# Designing a minibinder for the lysozyme inhibitor LprI N-terminal domain-containing protein

The target is the lysozyme inhibitor LprI N-terminal domain-containing protein from Flavobacterium.

Target sequence: MNLKMMLLLIFPLASCLAQEINVRYQDSLVLLEKDLVKCIKEHSDNELDCRMEYYHALQYYEKEVYYAVSKIRDKTNTKAQTDEFIKAEVKWKDSSYWYLAKIMKEFQKTHPGKFVWTKGPGIKADARMFYQKNAQYFKDRINYLLSLVKS

Starting binder: MKKYTKEEREEIIEVVKVQLHHDASLLEVLKESADKEELDLLLNVFETGISLKEIIEIVKKAKDKYKKEEPDSLVVDDVQNFINFAERFLEN

Predicted starting complex, target first:
Amino acid sequence: MNLKMMLLLIFPLASCLAQEINVRYQDSLVLLEKDLVKCIKEHSDNELDCRMEYYHALQYYEKEVYYAVSKIRDKTNTKAQTDEFIKAEVKWKDSSYWYLAKIMKEFQKTHPGKFVWTKGPGIKADARMFYQKNAQYFKDRINYLLSLVKS
Amino acid sequence: MKKYTKEEREEIIEVVKVQLHHDASLLEVLKESADKEELDLLLNVFETGISLKEIIEIVKKAKDKYKKEEPDSLVVDDVQNFINFAERFLEN
């Protein structure tokens, strides 16, 4: 009968989807890094714009990865587990707002009254650090989300 | 519901204002769907006297227009999360 074979086929397909998503988004992260390096090399006077674009791309990728991971997990999760995963993403996103503000305050300790978009001497290295930390925060989240479907 | 001191509210408003300069989904929605004058107000948010309530109202209006044109976009969910975050800090 086909029902038992359909259940067997469904199980391997879910495992393949998890592997495909991990490969796709890991490859995309590598490509984003290469695009950042190329942008900085080609536009050294606009390095901070390159880092802003990279940071924006990571923000979009986190959203895409969250959606892809949630679709896989929803296949086996109860409604309560699904709701808990949604709440965790909202809580993490709220934390990202506080993290951005924290790193801006760290920048302002050495540049009082300024923001990373302020032009002036001596701010480029600290503005670079601001973008590197904020990009890493989102990259860490993406990798965490992908880890939830690797095994 | 947690109540916030004046100092906490000022810190939270600064968080919201910094986010207006750096959130990709928020900037996309505002650039695509906000009125030019409203966009200019939010891009210059540290130089204006705009209130948190006014910021939220502009963002909501732009989000609703953006959703009408892009009903399947996941960007709308990010902007809604920002609105929900910011609304918790309005005075009761």
């Amino acid at each position: 009968m086909n029902l038992k074979m359909m259940l067997l086929l469904i199980f391997p397909l879910a495992s393949c989807l998890a592997q495909e998503i991990n490969v796709r988004y890991q490859d995309s992260l590598v490509l984003l890094e290469k695009d950042l390096v190329k942008c900085i090399k080609e536009h050294s006077d606009n390095e901070l714009d390159c880092r802003m674009e990279y940071y924006h791309a990571l923000q979009y990728y986190e959203k895409e990865v969250y959606y892809a991971v949630s679709k896989i997990r929803d296949k086996t999760n109860t409604k309560a587990q699904t709701d808990e995963f949604i709440k965790a993403e909202v809580k993490w996103k709220d934390s990202s707002y506080w993290y951005l503000a924290k790193i801006m305050k760290e920048f302002q300790k050495t540049h009082p009254g300024k923001f990373v978009w302020t032009k002036g001497p001596g701010i480029k290295a600290d503005a670079r650090m601001f973008y590197q930390k904020n990009a890493q925060y989102f990259k860490d989240r993406i990798n965490y989300l992908l880890s939830l479907v690797k095994s | 519901m947690k109540k916030y001191t004046k100092e906490e509210r000022e810190e939270i408003i600064e968080v919201v204002k910094v986010q207006l300069h750096h959130d990709a989904s928020l900037l996309e929605v505002l650039k695509e769907s906000a009125d030019k004058e409203e966009l200019d107000l939010l891009l210059n948010v540290f130089e204006t006297g705009i209130s948190l309530k006014e910021i939220i109202e502009i963002v909501k209006k732009a989000k609703d227009k953006y959703k009408k044109e892009e009903p399947d976009s996941l960007v709308v969910d990010d902007v809604q999360n920002f609105i929900n975050f910011a609304e918790r800090f309005l005075e009761n």

All structures here are models, and every binding outcome is predicted from the modeled interface rather than measured.

## Contacts around the target's Y97, W117 and K63

What happens when the binder takes the swaps V15S in helix 1 and N81G in helix 5?

Prediction: Binding is essentially unchanged, so the starting design remains the current lead. Binder V15 rests against target Y97, W98 and A101, while S15 keeps A101 and hydrogen-bonds to the Y97 backbone. G81 gives up the asparagine's contact with target K93 and its hydrogen bonds to D94 and Y97. The serine's new bond may offset some of these losses.

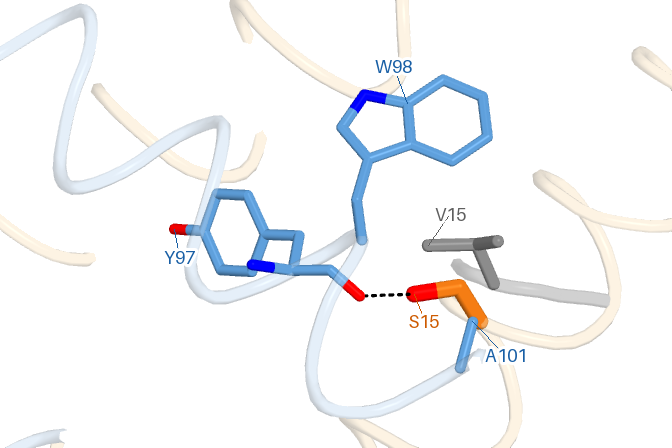
V15S beside target Y97, W98 and A101, with the old side chain in gray, the new one in orange and target residues in blue. Here and below, any dashes link polar atoms that lie close in one sampled model; the text goes by what most predictions agree on, which may be fewer bonds.

How does a mutant with H22R in helix 1 and F89I in helix 5 fare?

Prediction: It ranks worse. Binder H22 sits among target M52, L100, W117, F130 and Y131. R22 keeps the hydrogen bonds but loses L100 and F130, and a charged side chain probably suits this largely nonpolar pocket poorly. Binder F89 only grazes target W98 and I89 makes no lasting contact, so that swap may also contribute.

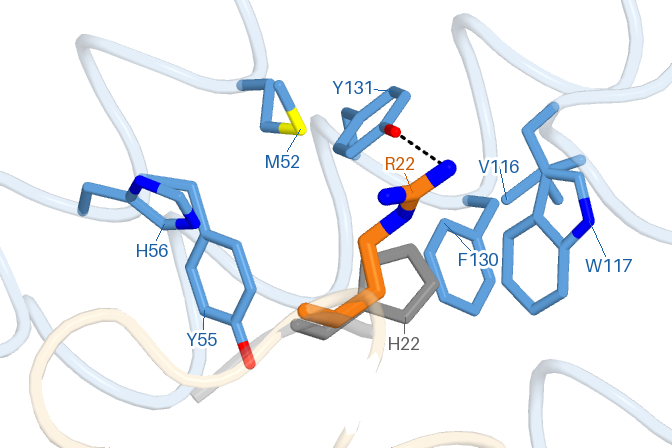
H22R among target M52, W117, F130 and Y131.

What do S25D and E28V do in binder helix 2?

Prediction: Affinity decreases sharply. D25 turns the serine's hydrogen bond with target K63 into a salt bridge, but V28 cannot hydrogen-bond to target Y60 as the glutamate does. Binder helix 1 also loses contacts with target W98 and L100. The new charge pair seems unable to make up for these losses.

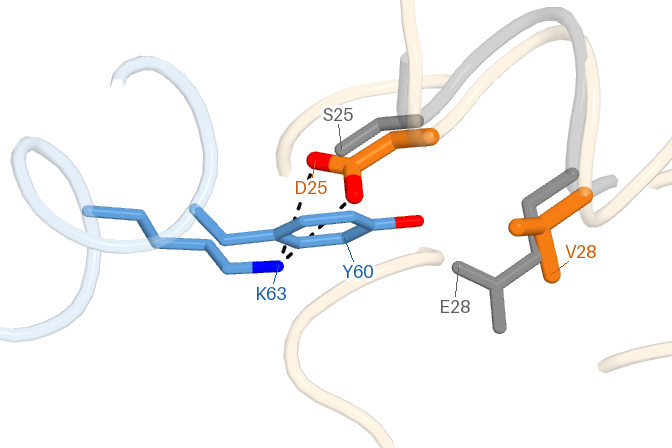
S25D and E28V with target Y60 and K63.

What is the effect of F82R in binder helix 5?

Prediction: Binding is weaker. The backbone of binder F82 hydrogen-bonds to target Y97, whereas R82 just lies against that residue. Binder E11 and H22 also lose touch with target W98 and L100, respectively. Replacing a nonpolar ring with a charge may disturb how the binder's helices sit.

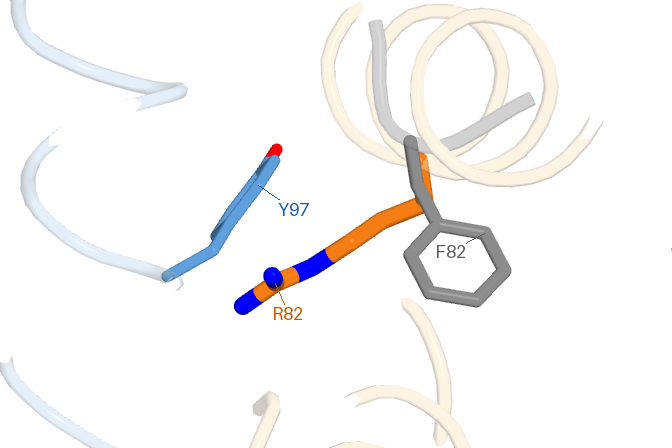
F82R next to target Y97.

## The target's W98 patch and binder helix 4

How does I12M in binder helix 1 compare with the current lead?

Prediction: It comes out ahead and becomes the current lead. Binder I12 touches target W98, and the longer, more flexible methionine reaches A101 as well. Binder Y4, V18 and D23 gain contacts with target W98, W117 and Y97, respectively, while E11 and V15 lose some. The benefit may therefore reflect a small resettling of the helix as well as extra reach.

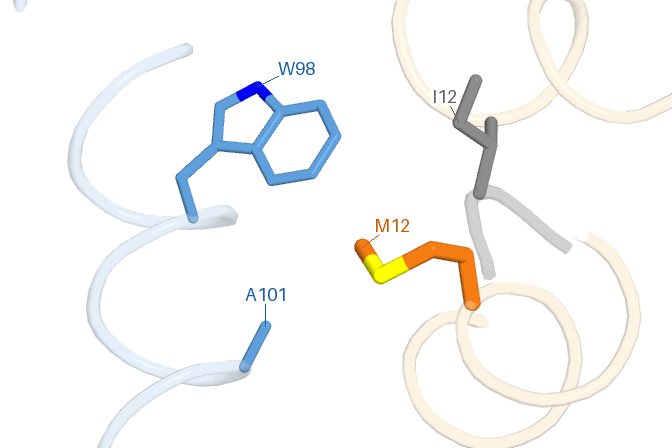
I12M against target W98 and A101.

With M12 in place, what follows from the charge reversal E69K in binder helix 4?

Prediction: Binding is reduced. Neither side chain makes a persistent contact with the target, so direct contacts do not explain the result. The salt bridge between binder D78 and target K93 disappears, which hints at an indirect effect.

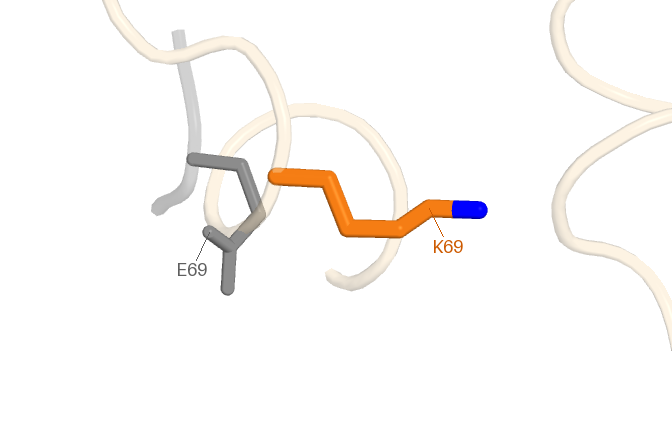
E69K, with no target residue close enough to be drawn.

## The nonpolar pocket and the polar contacts

What happens with H22F in binder helix 1 and R88K in helix 5?

Prediction: Affinity increases, and both swaps join M12 in the current lead. Like the histidine, F22 touches target M52, W117 and Y131 and makes backbone hydrogen bonds to H56 and Q59. It gives up the hydrogen bond to Y131 but adds L100, M104, V116 and F130. Binder K88 keeps the arginine's salt bridge with target D94. A better-filled nonpolar pocket is the likely explanation, although the swaps are not tested separately.

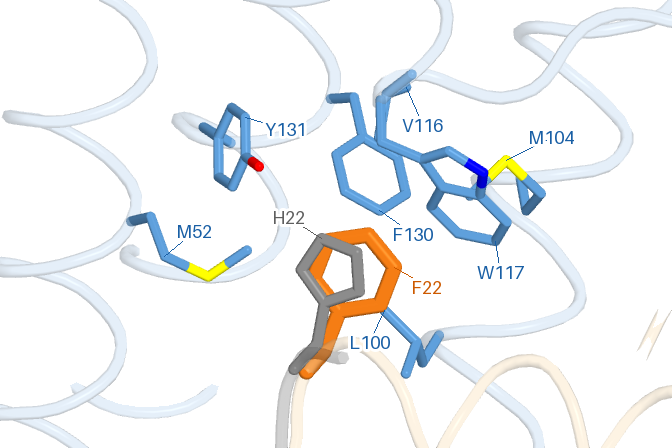
H22F surrounded by target M52, L100, M104, V116, W117, F130 and Y131.

How does the binder respond to E28M in helix 2 together with D78Q in helix 5?

Prediction: The mutant ranks worse. M28 lies against target Y60 without the glutamate's hydrogen bond. Neutral Q78 still touches target K63 but loses the salt bridges to K63 and K93, and binder N81 lets go of target K93 and D94. Binder D23 picks up a salt bridge to K93, apparently too little to replace the lost polar contacts.

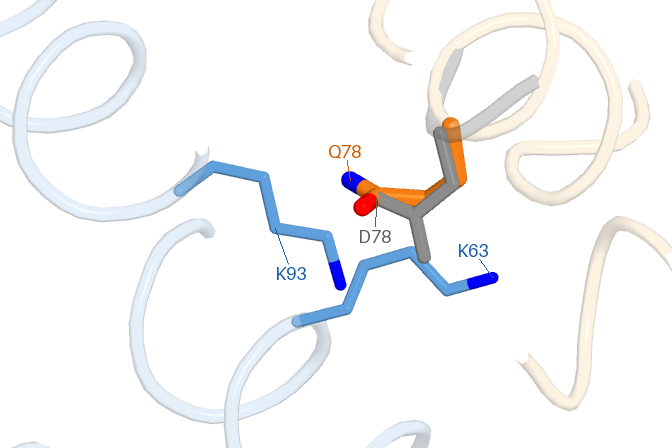
D78Q near target K63 and K93.

## Along binder helix 1

What does the binder swap E11I do?

Prediction: It comes out behind. E11 leans on target W98 and forms a salt bridge with K105, while I11 only brushes A101 and K105. Binder F22 also loses target L100 and M104. Leaving K105 without an acidic partner and loosening the pocket could both matter.

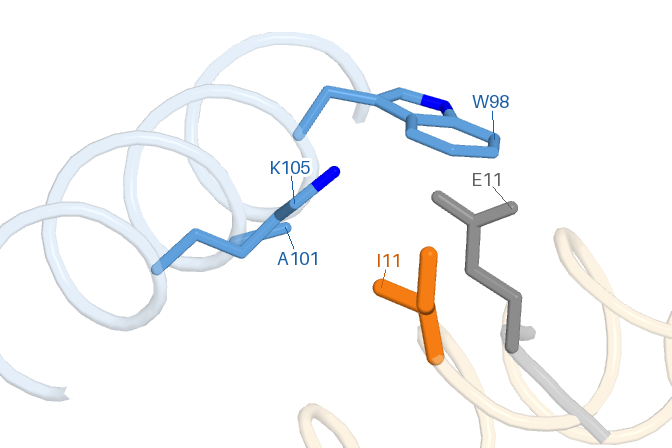
E11I near target W98, A101 and K105.

How does the binder fare with Q19F?

Prediction: Binding is much weaker. Q19 touches target Y97, and F19 adds L100. However, binder E11 and V15 lose target W98, and binder N81 loses target K93. The bulky ring may push neighboring parts of the interface out of position.

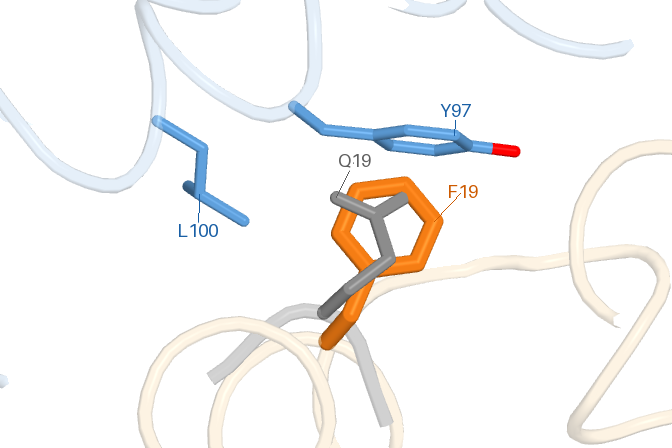
Q19F beside target Y97 and L100.

What changes when F22Y adds a hydroxyl to the binder's ring in the pocket?

Prediction: Affinity decreases. Y22 keeps most of the phenylalanine's contacts, trading target V116 for Y55, and binder V18 loses target M104. The hydroxyl gains no hydrogen bond to the target, so burying it probably carries a cost.

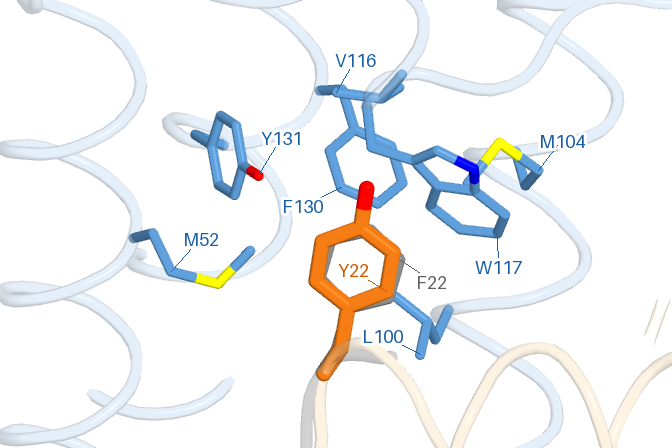
F22Y among target M52, L100, M104, W117, F130 and Y131.

What about H21N, one binder position earlier?

Prediction: Binding is about the same, and the current lead keeps H21. Both histidine and asparagine rest against target W117, and no other contact changes. This position does not appear to need a ring.

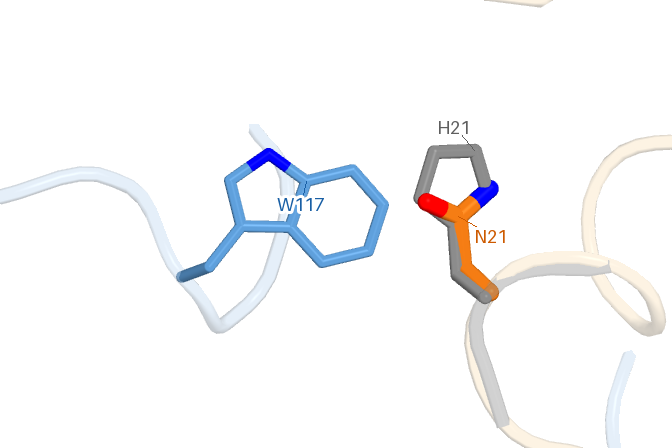
H21N next to target W117.

How does F22W perform when paired with E28R in binder helix 2?

Prediction: This mutant ranks far worse. W22 keeps target M52, V116, W117 and Y131 but loses L100, M104 and F130, suggesting that it is too large to seat as phenylalanine does. R28 scarcely reaches target Y60 and loses the glutamate's hydrogen bond. Either swap, or both, could drive the drop.

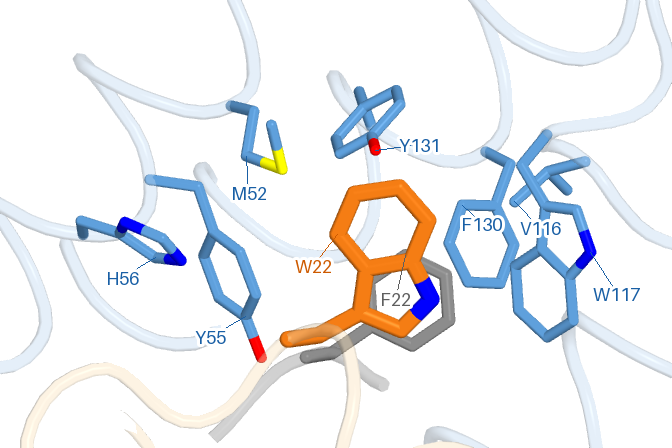
F22W with target M52, V116, W117, F130 and Y131.

## Beside the target's W117, Y97 and W98

What results from combining H21M in binder helix 1 with F82I in helix 5?

Prediction: Binding is effectively unchanged, and neither swap is kept. M21 touches target W117 just as histidine does. I82 lies against target Y97 without the backbone hydrogen bond that F82 makes. Since R82 also loses that bond and ranks worse, nonpolar character may matter more here than the bond, though H21M could mask a cost.

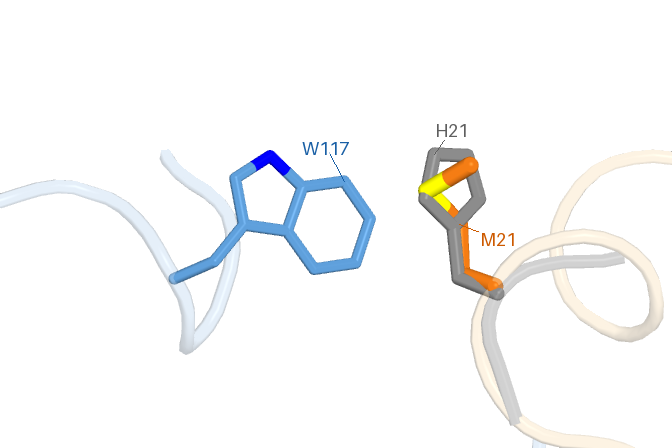
H21M next to target W117.

What does the charge reversal E11R do in binder helix 1?

Prediction: It ranks level with the current lead, which keeps E11. R11 loses the glutamate's contacts with target W98 and K105, but binder E14 takes over the salt bridge to K105. That substitute bridge is absent in the E11I mutant, which may explain the different outcomes.

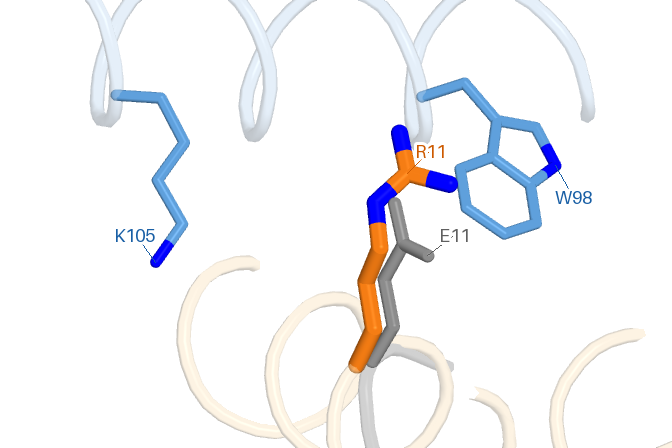
E11R near target W98 and K105.

How does V15L in binder helix 1 fare alongside K88R in helix 5?

Prediction: Binding is reduced. L15 keeps target A101 but loses the valine's contacts with Y97 and W98, while R88 preserves the salt bridge to target D94. Binder E11, V18 and D77 also lose target W98, L100 and Y67, respectively. Given that the mutant with the smaller S15 holds level, leucine may be too large, though neither swap at position 15 is tested alone.

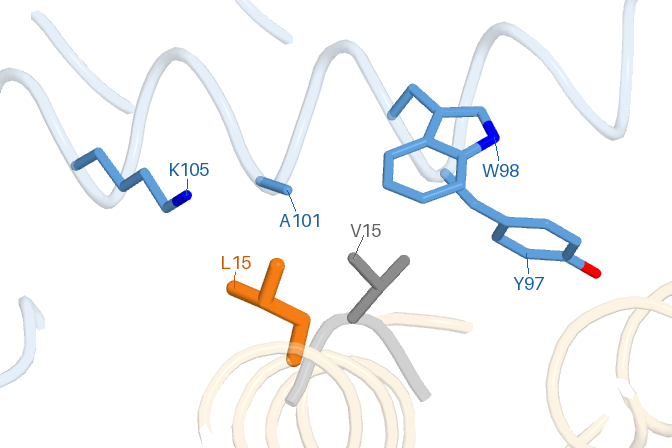
V15L beside target Y97, W98, A101 and K105.

## What this target wants from a binder

The best design overall carries I12M, H22F and R88K, and it comes out ahead of the starting binder in the prediction.

Final binder: MKKYTKEEREEMIEVVKVQLHFDASLLEVLKESADKEELDLLLNVFETGISLKEIIEIVKKAKDKYKKEEPDSLVVDDVQNFINFAEKFLEN

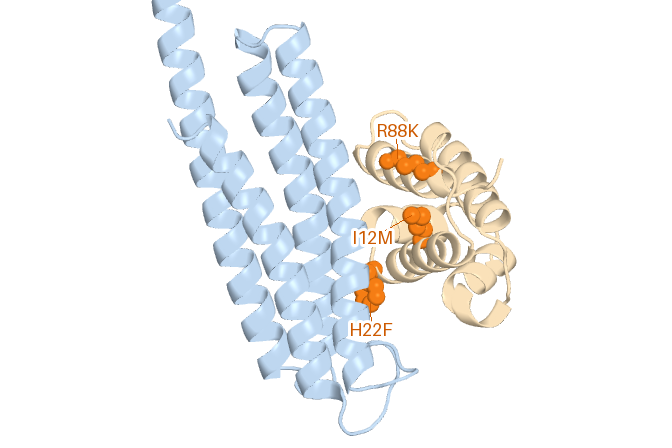
The final complex, with the target in pale blue, the binder in pale orange and the side chains that differ from the start as orange spheres.

The predictions favor phenylalanine at binder position 22, filling the pocket of target M52, L100, M104, V116, W117, F130 and Y131. Tyrosine there ranks worse, as do the double mutants with arginine or tryptophan. Along the target's Y97, W98 and A101, they favor flexible methionine at binder position 12, a small residue such as valine at 15, and glutamine over a bulky ring at 19. Position 21 tolerates varied side chains, while 82 appears to prefer a nonpolar one.

Around this core, the models favor keeping the polar pairings: binder E28 with target Y60, binder D78 with target K63 and K93, a basic residue at binder position 88 with target D94, and an acidic partner for target K105. Every mutant that replaces E28 ranks worse, though each carries a second swap. The changes to avoid are those that crowd helix 1, bury a charge or hydroxyl in the pocket, or strip away these pairings, along with E69K, which lowers predicted affinity without touching the target.